# Nanobody variants against a DUF2007 domain-containing protein from Roseibacillus

Target sequence: MKELFRHHDHAKVGLLESILTEAGIEIFLRNRNLTMSGLSEIPIPEFYPAICVVNEEDEERALQIVSTFLEDEKRPLGEDWTCPSCKESVPDSMSECWNCQTAAEPVG

Starting nanobody, numbered sequentially along the chain: QVQLVESGGGSVQAGGSLRLSCVASGDTSYILLMGWFRQAPGKEREGVAALATYDGTTYYADSVKGRFTVSLDNAKNTVYLQMNSLKPEDTALYYCAAAEDYLPGSLKPSLWDYWGQGTQVTVSA

A model of the two together, with the target as the first chain:
Amino acid sequence: MKELFRHHDHAKVGLLESILTEAGIEIFLRNRNLTMSGLSEIPIPEFYPAICVVNEEDEERALQIVSTFLEDEKRPLGEDWTCPSCKESVPDSMSECWNCQTAAEPVG
Amino acid sequence: QVQLVESGGGSVQAGGSLRLSCVASGDTSYILLMGWFRQAPGKEREGVAALATYDGTTYYADSVKGRFTVSLDNAKNTVYLQMNSLKPEDTALYYCAAAEDYLPGSLKPSLWDYWGQGTQVTVSA
């Protein structure tokens, strides 16, 4: 049994648990109901909820499902843009090209 | 709201060494991964090395294993990349990155939350 995913937000981990279970992947949730009264000010990663994959043959498929979920969660940013000057692929989060500093086409 | 600032880039000859540093500031309490990515002209951004902050577990791209070492100084919120036996193909803009989602061994850029502006490393033949 290997740990697949750990995150402090119980709602996010619970949603992933539901997605994996619906896909037919047997999982074990570590620290599901662990609550430490008076310790909310100090993040303790060992107590974060964690998803473990029970069957090793499911590990790769489970990893792909979690990866897709995380990518979709983060997708609200626009797509990478192509620098008109040097043709490099630039992350949407950057307002100018990392290679030649040409600004994105902001004027429209 | 995490800010990452890289330093230590520069030019070296093949076979040389460089040490990159990245200082994290802001709301760093939930960061579970810190690491290094790079992008060379004409190539996609690729993962180089990562470190899990709570247990020190490290992950490396195959192309850098045995040559690069990632490490963390928790007291300074600083992650390092020691780069030894540098090759011309290591020439790239190196980014520090951080993630609040723990997914073992993942070096996919799309899974990381915070990014630095990068520091240039140039290795001449």

Every structure and outcome here reflects how a structure prediction model sees the interface, and none is a laboratory measurement.

## CDR2 and the target's N-terminal strand

Tyr54Gly and Pro104Ile together make predicted binding much stronger than in the starting design. In CDR2, Tyr54 hydrogen-bonds to target Glu3 and Arg6 and lies against Arg6, Pro45 and Glu46, whereas glycine only grazes the last two. In CDR3, Ile104 keeps proline's contact with target Leu4, reaches Lys2 and adds a backbone-to-backbone hydrogen bond with Leu4. Proline has no amide hydrogen to donate, so replacing it plausibly lets the loop pair with the target's strand, though neither change is tested alone. This variant becomes the reference, the design against which new changes are made and judged.

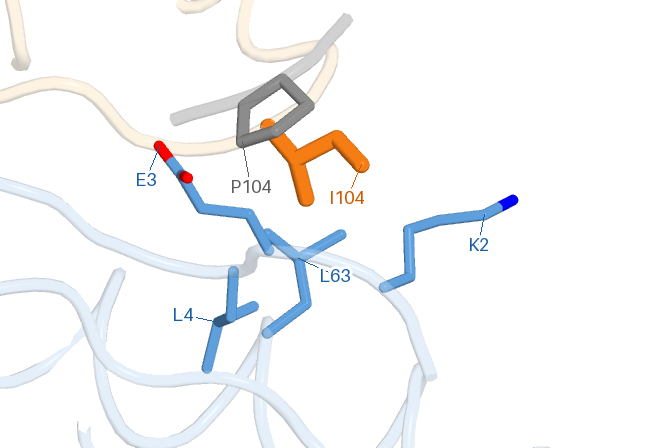
Pro104Ile beside target Lys2, Glu3, Leu4 and Leu63, with the old side chain gray, the new one orange and target residues blue. In every panel, a dashed line is a polar contact in that particular model; the description keeps to bonds found in a majority of the models.

With Tyr102Ser and Ile104Thr, predicted binding is much weaker, and the model cannot place the nanobody reliably. In the reference, Tyr102 lies along target Glu3 through Arg6 and pairs its backbone with Arg6, while Ile104 covers Lys2 and Leu4. Shrinking both side chains at once may leave too little surface against the strand.

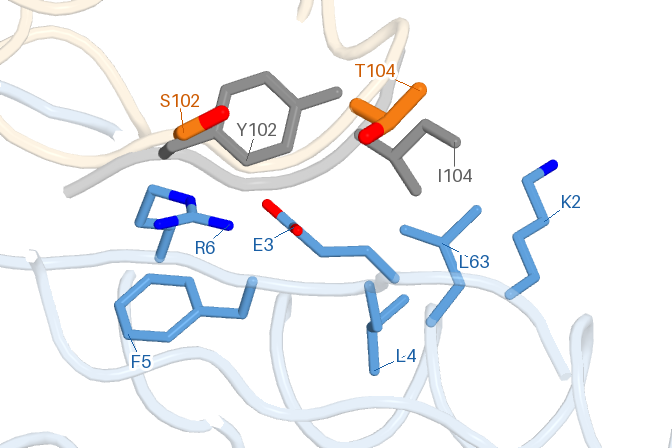
Tyr102Ser and Ile104Thr along the target strand from Lys2 to Arg6.

## The contacts around CDR3

Asp101Glu leaves predicted binding much weaker. The binder's Asp101 touches target Phe5 and Leu70, hydrogen-bonds to His7 and forms salt bridges with Lys12 and Lys74, close to the like-charged Glu73. Glutamate keeps the salt bridges but loses the His7 hydrogen bond, and hydrogen bonds from binder Ser29 and Gln39 also disappear. Since the charge is unchanged, side-chain length seems to matter here.

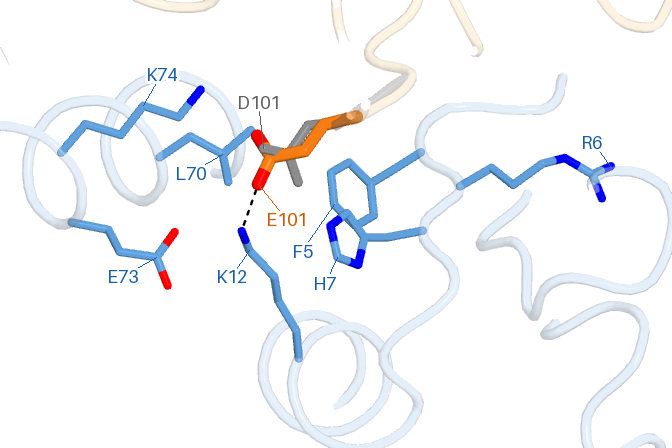
Asp101Glu among target Phe5, His7, Lys12, Leu70, Glu73 and Lys74.

Pairing Tyr30Leu with Ile104Asp has little effect on predicted binding, and the reference stands. In CDR1, Leu30 still touches target His8 but no longer Tyr48, and binder Ser29 loses its hydrogen bond to Tyr48. Asp104 retains the packing and the backbone bond to target Leu4 while adding a salt bridge with Lys2. The changes may offset each other, but position 104 apparently need not be hydrophobic.

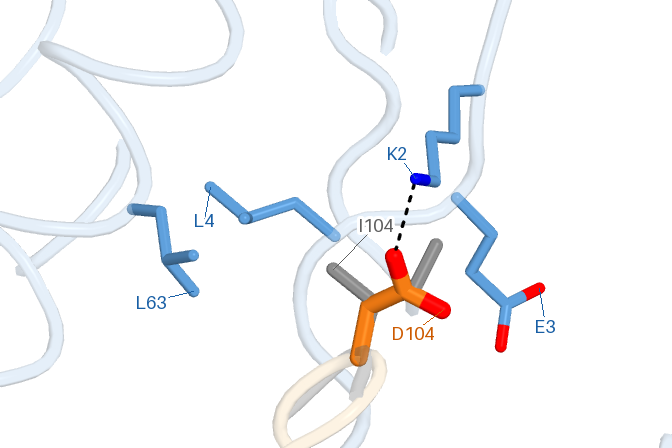
Ile104Asp next to target Lys2, Glu3, Leu4 and Leu63.

Lys108Arg also leaves predicted binding about where it was and is not kept. Either side chain hydrogen-bonds to Ser67 and forms a salt bridge with Glu71 on the target's helix, so the two positive residues appear interchangeable.

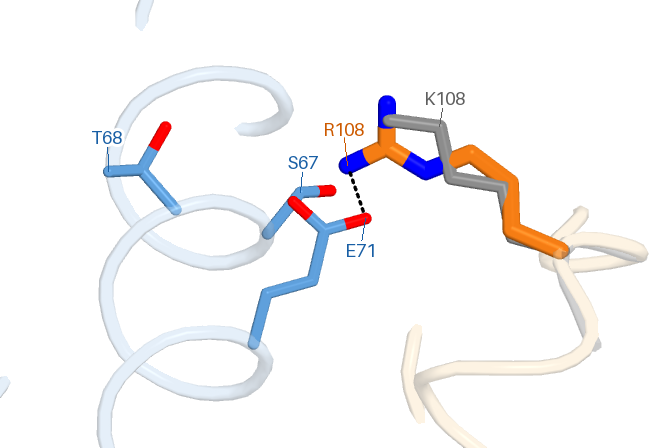
Lys108Arg facing target Ser67, Thr68 and Glu71.

For Leu32Tyr with Asp101Asn, binding is predicted to be much weaker, with no dependable model of the complex. The reference's Leu32, in CDR1, sits against target Arg6, Pro45 and Tyr48, where a tyrosine ring may be too bulky. Asparagine keeps the size of Asp101 but lacks the charge that pairs with target Lys12 and Lys74. Either change could be responsible.

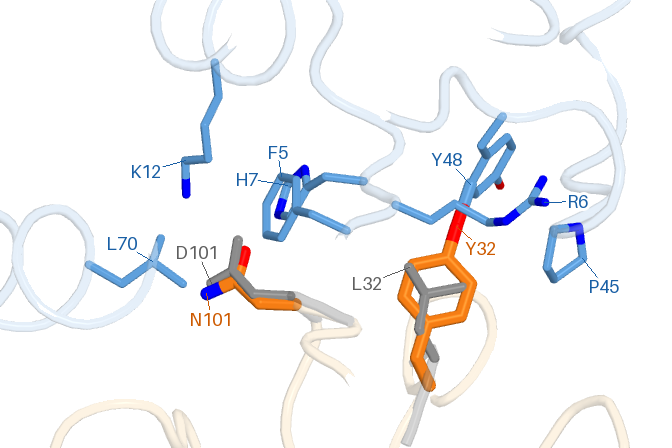
Leu32Tyr and Asp101Asn with target Arg6, His7, Lys12, Pro45 and Tyr48.

Predicted binding is essentially unchanged by Tyr102Trp, so tyrosine stays. Tryptophan covers the same target stretch, Glu3 through Arg6, and preserves the backbone pairing with Arg6. The larger ring fits but reaches no new target residue.

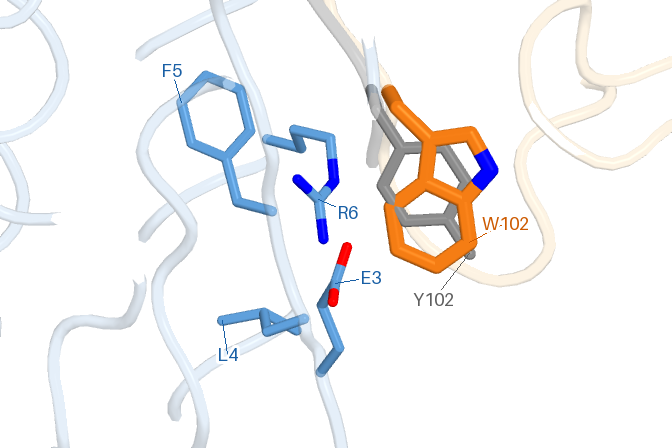
Tyr102Trp over target Glu3, Leu4, Phe5 and Arg6.

Glu100Ile combined with Ser110Thr gives stronger predicted binding. Ile100 keeps the backbone hydrogen bond to target His7 and now also rests its side chain against that residue. Thr110 hydrogen-bonds to target Glu71 just as serine does. The added nonpolar contact is a plausible source of the gain, although the pair is not separated. The binder's framework residue Gln39 loses its contacts with target Ser89 and Trp98, which suggests they are dispensable. Both changes pass into the new reference.

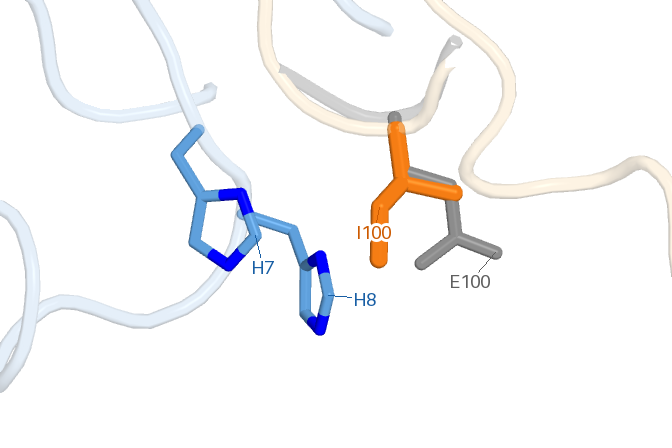
Glu100Ile beside target His7 and His8.

Ile100His with Leu103Tyr makes predicted binding much weaker and leaves the nanobody's placement uncertain. In the reference, Leu103 nestles between target Leu4 on the strand and Leu63, Val66, Ser67 and Leu70 on the helix. A longer, hydroxyl-tipped tyrosine may not fit this largely hydrophobic groove. Histidine also replaces the aliphatic surface that Ile100 offers target His7, so the cause is unresolved.

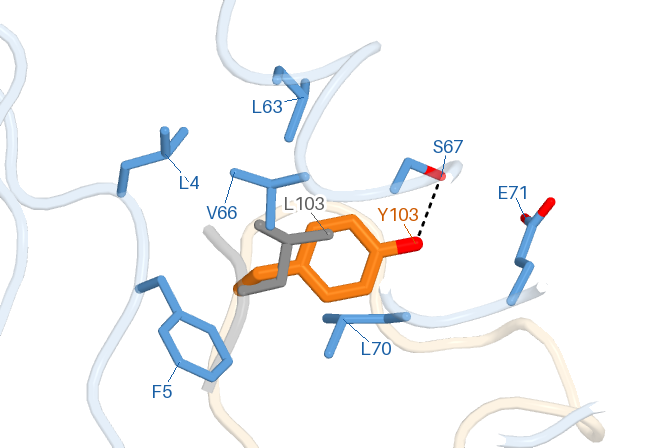
Leu103Tyr among target Leu4, Leu63, Val66, Ser67 and Leu70.

## The Arg6, His8 and Pro45 patch and its neighbors

Much weaker predicted binding follows from Gly54Arg and Tyr102Arg, again without a trustworthy pose. The binder's Gly54 only skims target Pro45 and Glu46, while Tyr102 lies on Leu4, Phe5 and Arg6. Both changes bring long, positive side chains near target Arg6, so repulsion or crowding could be involved.

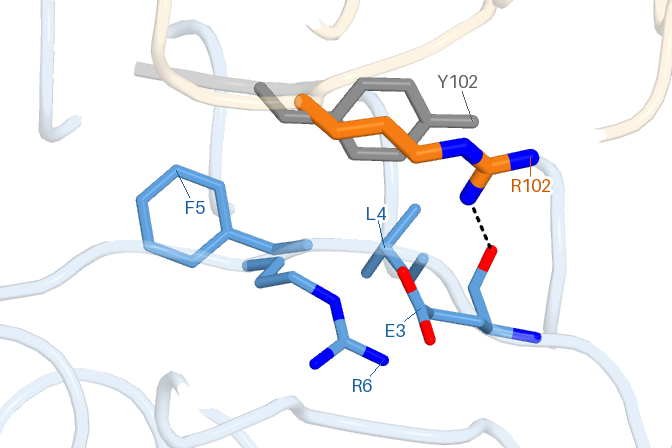
Tyr102Arg against target Glu3, Leu4, Phe5 and Arg6.

When Gly54Pro is joined by Asp113His, predicted binding is much weaker. Pro54 makes fuller contact with target Pro45, but it also restricts the CDR2 backbone. His113 hardly reaches target Lys74, with which Asp113 forms a salt bridge. Binder Asp101 loses its bridge to that lysine too, and Leu103 leaves target Leu70. New backbone hydrogen bonds from binder Thr110 and Trp112 to Lys74 do not compensate. Lost charge pairing is a reasonable explanation, though the proline may contribute.

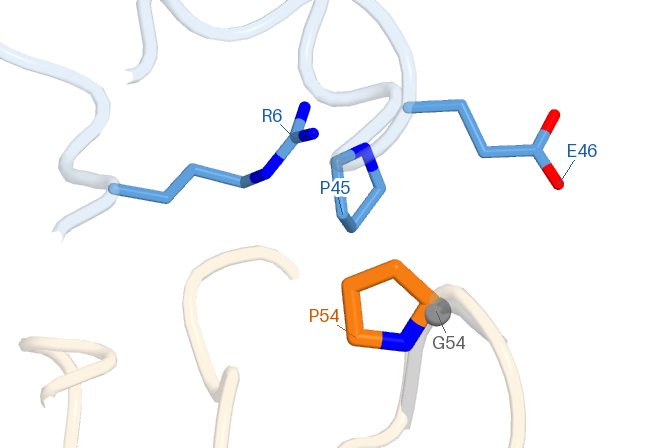
Gly54Pro near target Arg6, Pro45 and Glu46, with the old binder laid onto the new pose.

The combination of Tyr30Arg and Asp101Ile is predicted to bind much more weakly. Arg30 keeps contact with target His8 and adds a hydrogen bond to it. Ile101 touches target Phe5 and His7 but gives up the His7 hydrogen bond, the Leu70 contact and the salt bridges with Lys12 and Lys74. Binder Leu103 also slips off Leu70. The loss of aspartate is the likelier cause, given that even glutamate cannot stand in for it.

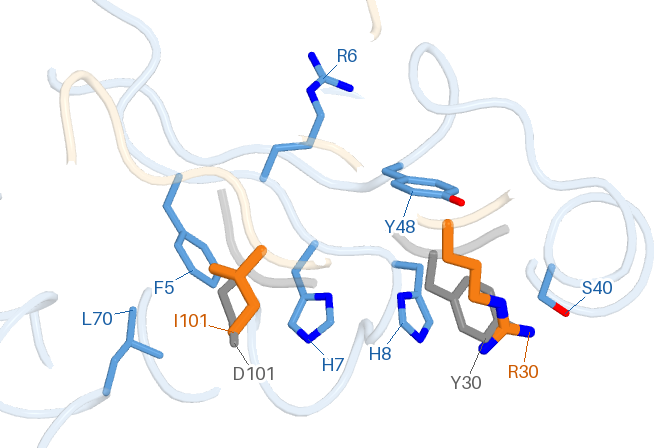
Asp101Ile and Tyr30Arg with target Phe5, His7, His8, Tyr48 and Leu70.

Tyr102Gln together with Ile104Trp produces no clear shift in predicted binding, and neither is kept. Gln102 holds on to target Arg6, backbone pairing included, but releases Leu4 and Phe5. Trp104 maintains the contacts with target Lys2 and Leu4 and extends to Leu63. Position 102 therefore need not be aromatic in this setting, perhaps because the larger residue at 104 makes up the lost surface.

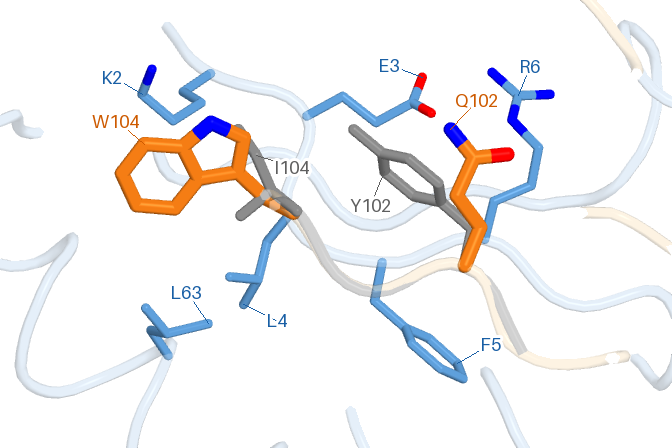
Tyr102Gln and Ile104Trp along target Lys2 through Arg6 and near Leu63.

Tyr30Gly and Asp101Trp yield much weaker predicted binding, and the model settles on no convincing arrangement. Glycine removes the side chain that touches target His8. Tryptophan puts a large, neutral ring where aspartate engages target His7, Lys12 and Lys74. The result agrees with the other changes at 101, though position 30 may share the cost.

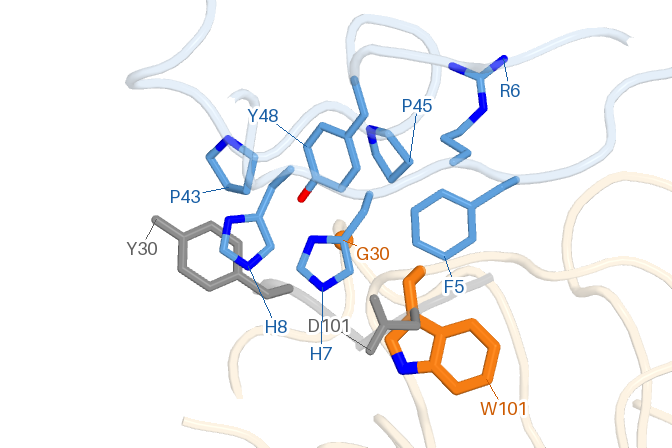
Asp101Trp and Tyr30Gly with target Phe5, His7, His8 and Tyr48.

## The target helix and the CDR1 and CDR2 margins

With Thr53Ile and Thr110Tyr, predicted binding holds roughly level, so the reference is retained. Binder position 53 only brushes target Pro45 with either side chain. Tyr110 trades threonine's hydrogen bond to target Glu71 for packing against Leu70 and Glu71. Nearby, binder Lys108 loses its hydrogen bond to Ser67 and Leu111 its contact with Glu71, so gains and losses may cancel.

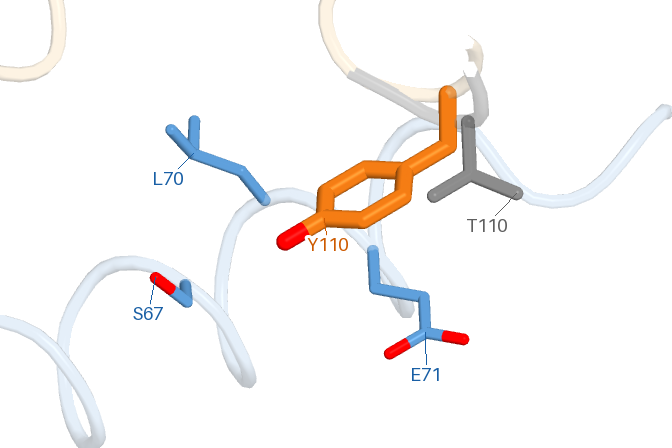
Thr110Tyr beside target Ser67, Leu70 and Glu71.

Tyr30Phe plus Leu32Phe makes predicted binding much weaker, with no well-defined complex. Phe30 removes only a hydroxyl from the ring that meets target His8, while Phe32 adds bulk against target Arg6, Pro45 and Tyr48. Leucine is tolerated at 30 in an earlier variant, and both variants with a ring at 32 lose their pose. That points toward crowding at 32, although it is never changed alone.

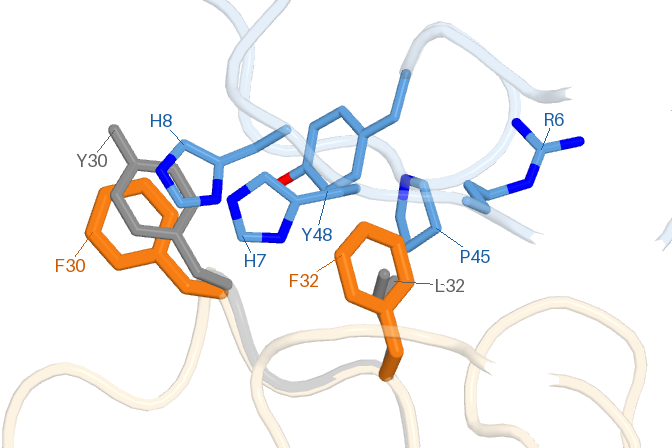
Leu32Phe and Tyr30Phe near target Arg6, His8, Pro45 and Tyr48, with the variant laid onto the earlier design's pose.

Thr110Trp strengthens predicted binding and becomes the reference. Tryptophan gives up the hydrogen bond to target Glu71 and lies across Ser67, Leu70 and Glu71, while binder Leu111 gains a backbone hydrogen bond to Lys74. Binder Asp101 and Leu111 lose contact with Leu70, and Lys108 loses its bond to Ser67. The indole reaches Ser67, which tyrosine does not, and this broader cover of the helix may explain its advantage.

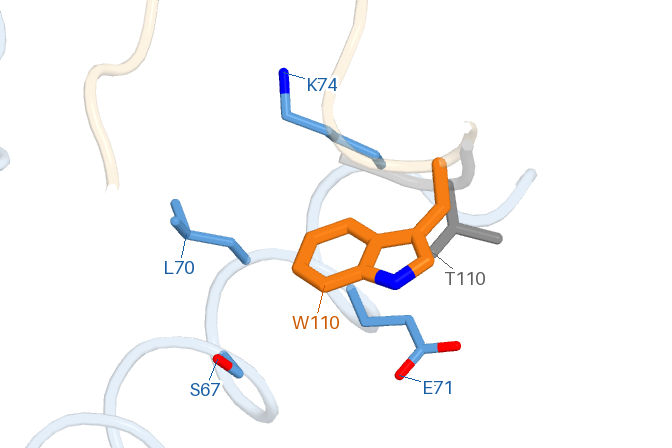
Thr110Trp against target Ser67, Leu70, Glu71 and Lys74.

## The interface as a whole

The best design carries Tyr54Gly, Glu100Ile, Pro104Ile and Ser110Trp, the last reached by way of threonine. Its interface is modelled with confidence, and its predicted binding is much stronger than that of the starting nanobody.

Final sequence: QVQLVESGGGSVQAGGSLRLSCVASGDTSYILLMGWFRQAPGKEREGVAALATGDGTTYYADSVKGRFTVSLDNAKNTVYLQMNSLKPEDTALYYCAAAIDYLIGSLKPWLWDYWGQGTQVTVSA

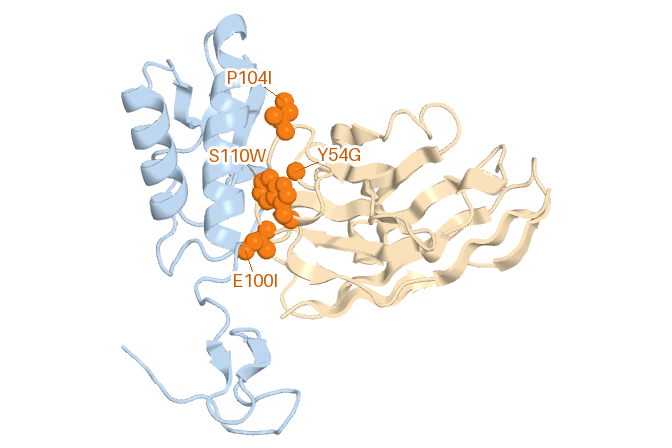
The whole final complex, with the target pale blue, the binder pale orange and side chains that differ from the start as orange spheres.

The predictions favor a CDR3 that pairs with the target's N-terminal strand and covers the adjacent helix. Binder positions 100, 102 and 104 make backbone hydrogen bonds to target His7, Arg6 and Leu4. Isoleucine suits 100, and tyrosine or tryptophan suits 102. Position 104 accepts varied side chains in the combinations tried, but proline is best avoided, as is shrinking 102 and 104 together.

Aspartate at binder position 101 is the clearest preference, apparently supplying the right charge and length for target His7, Lys12 and Lys74. Along the target helix, the models favor tryptophan at 110 and support keeping Leu103 in the hydrophobic groove and Asp113 beside Lys74. Lysine and arginine serve equally at 108.

Near target Arg6 and Pro45, the favored binder residues are leucine at 32 and glycine at 54. Rings at 32, arginine or proline at 54, arginine at 102, tyrosine at 103 and histidine at 100 or 113 all occur in variants with much weaker predicted binding. Each comes paired with another change, so these warnings are less certain than the one against replacing Asp101.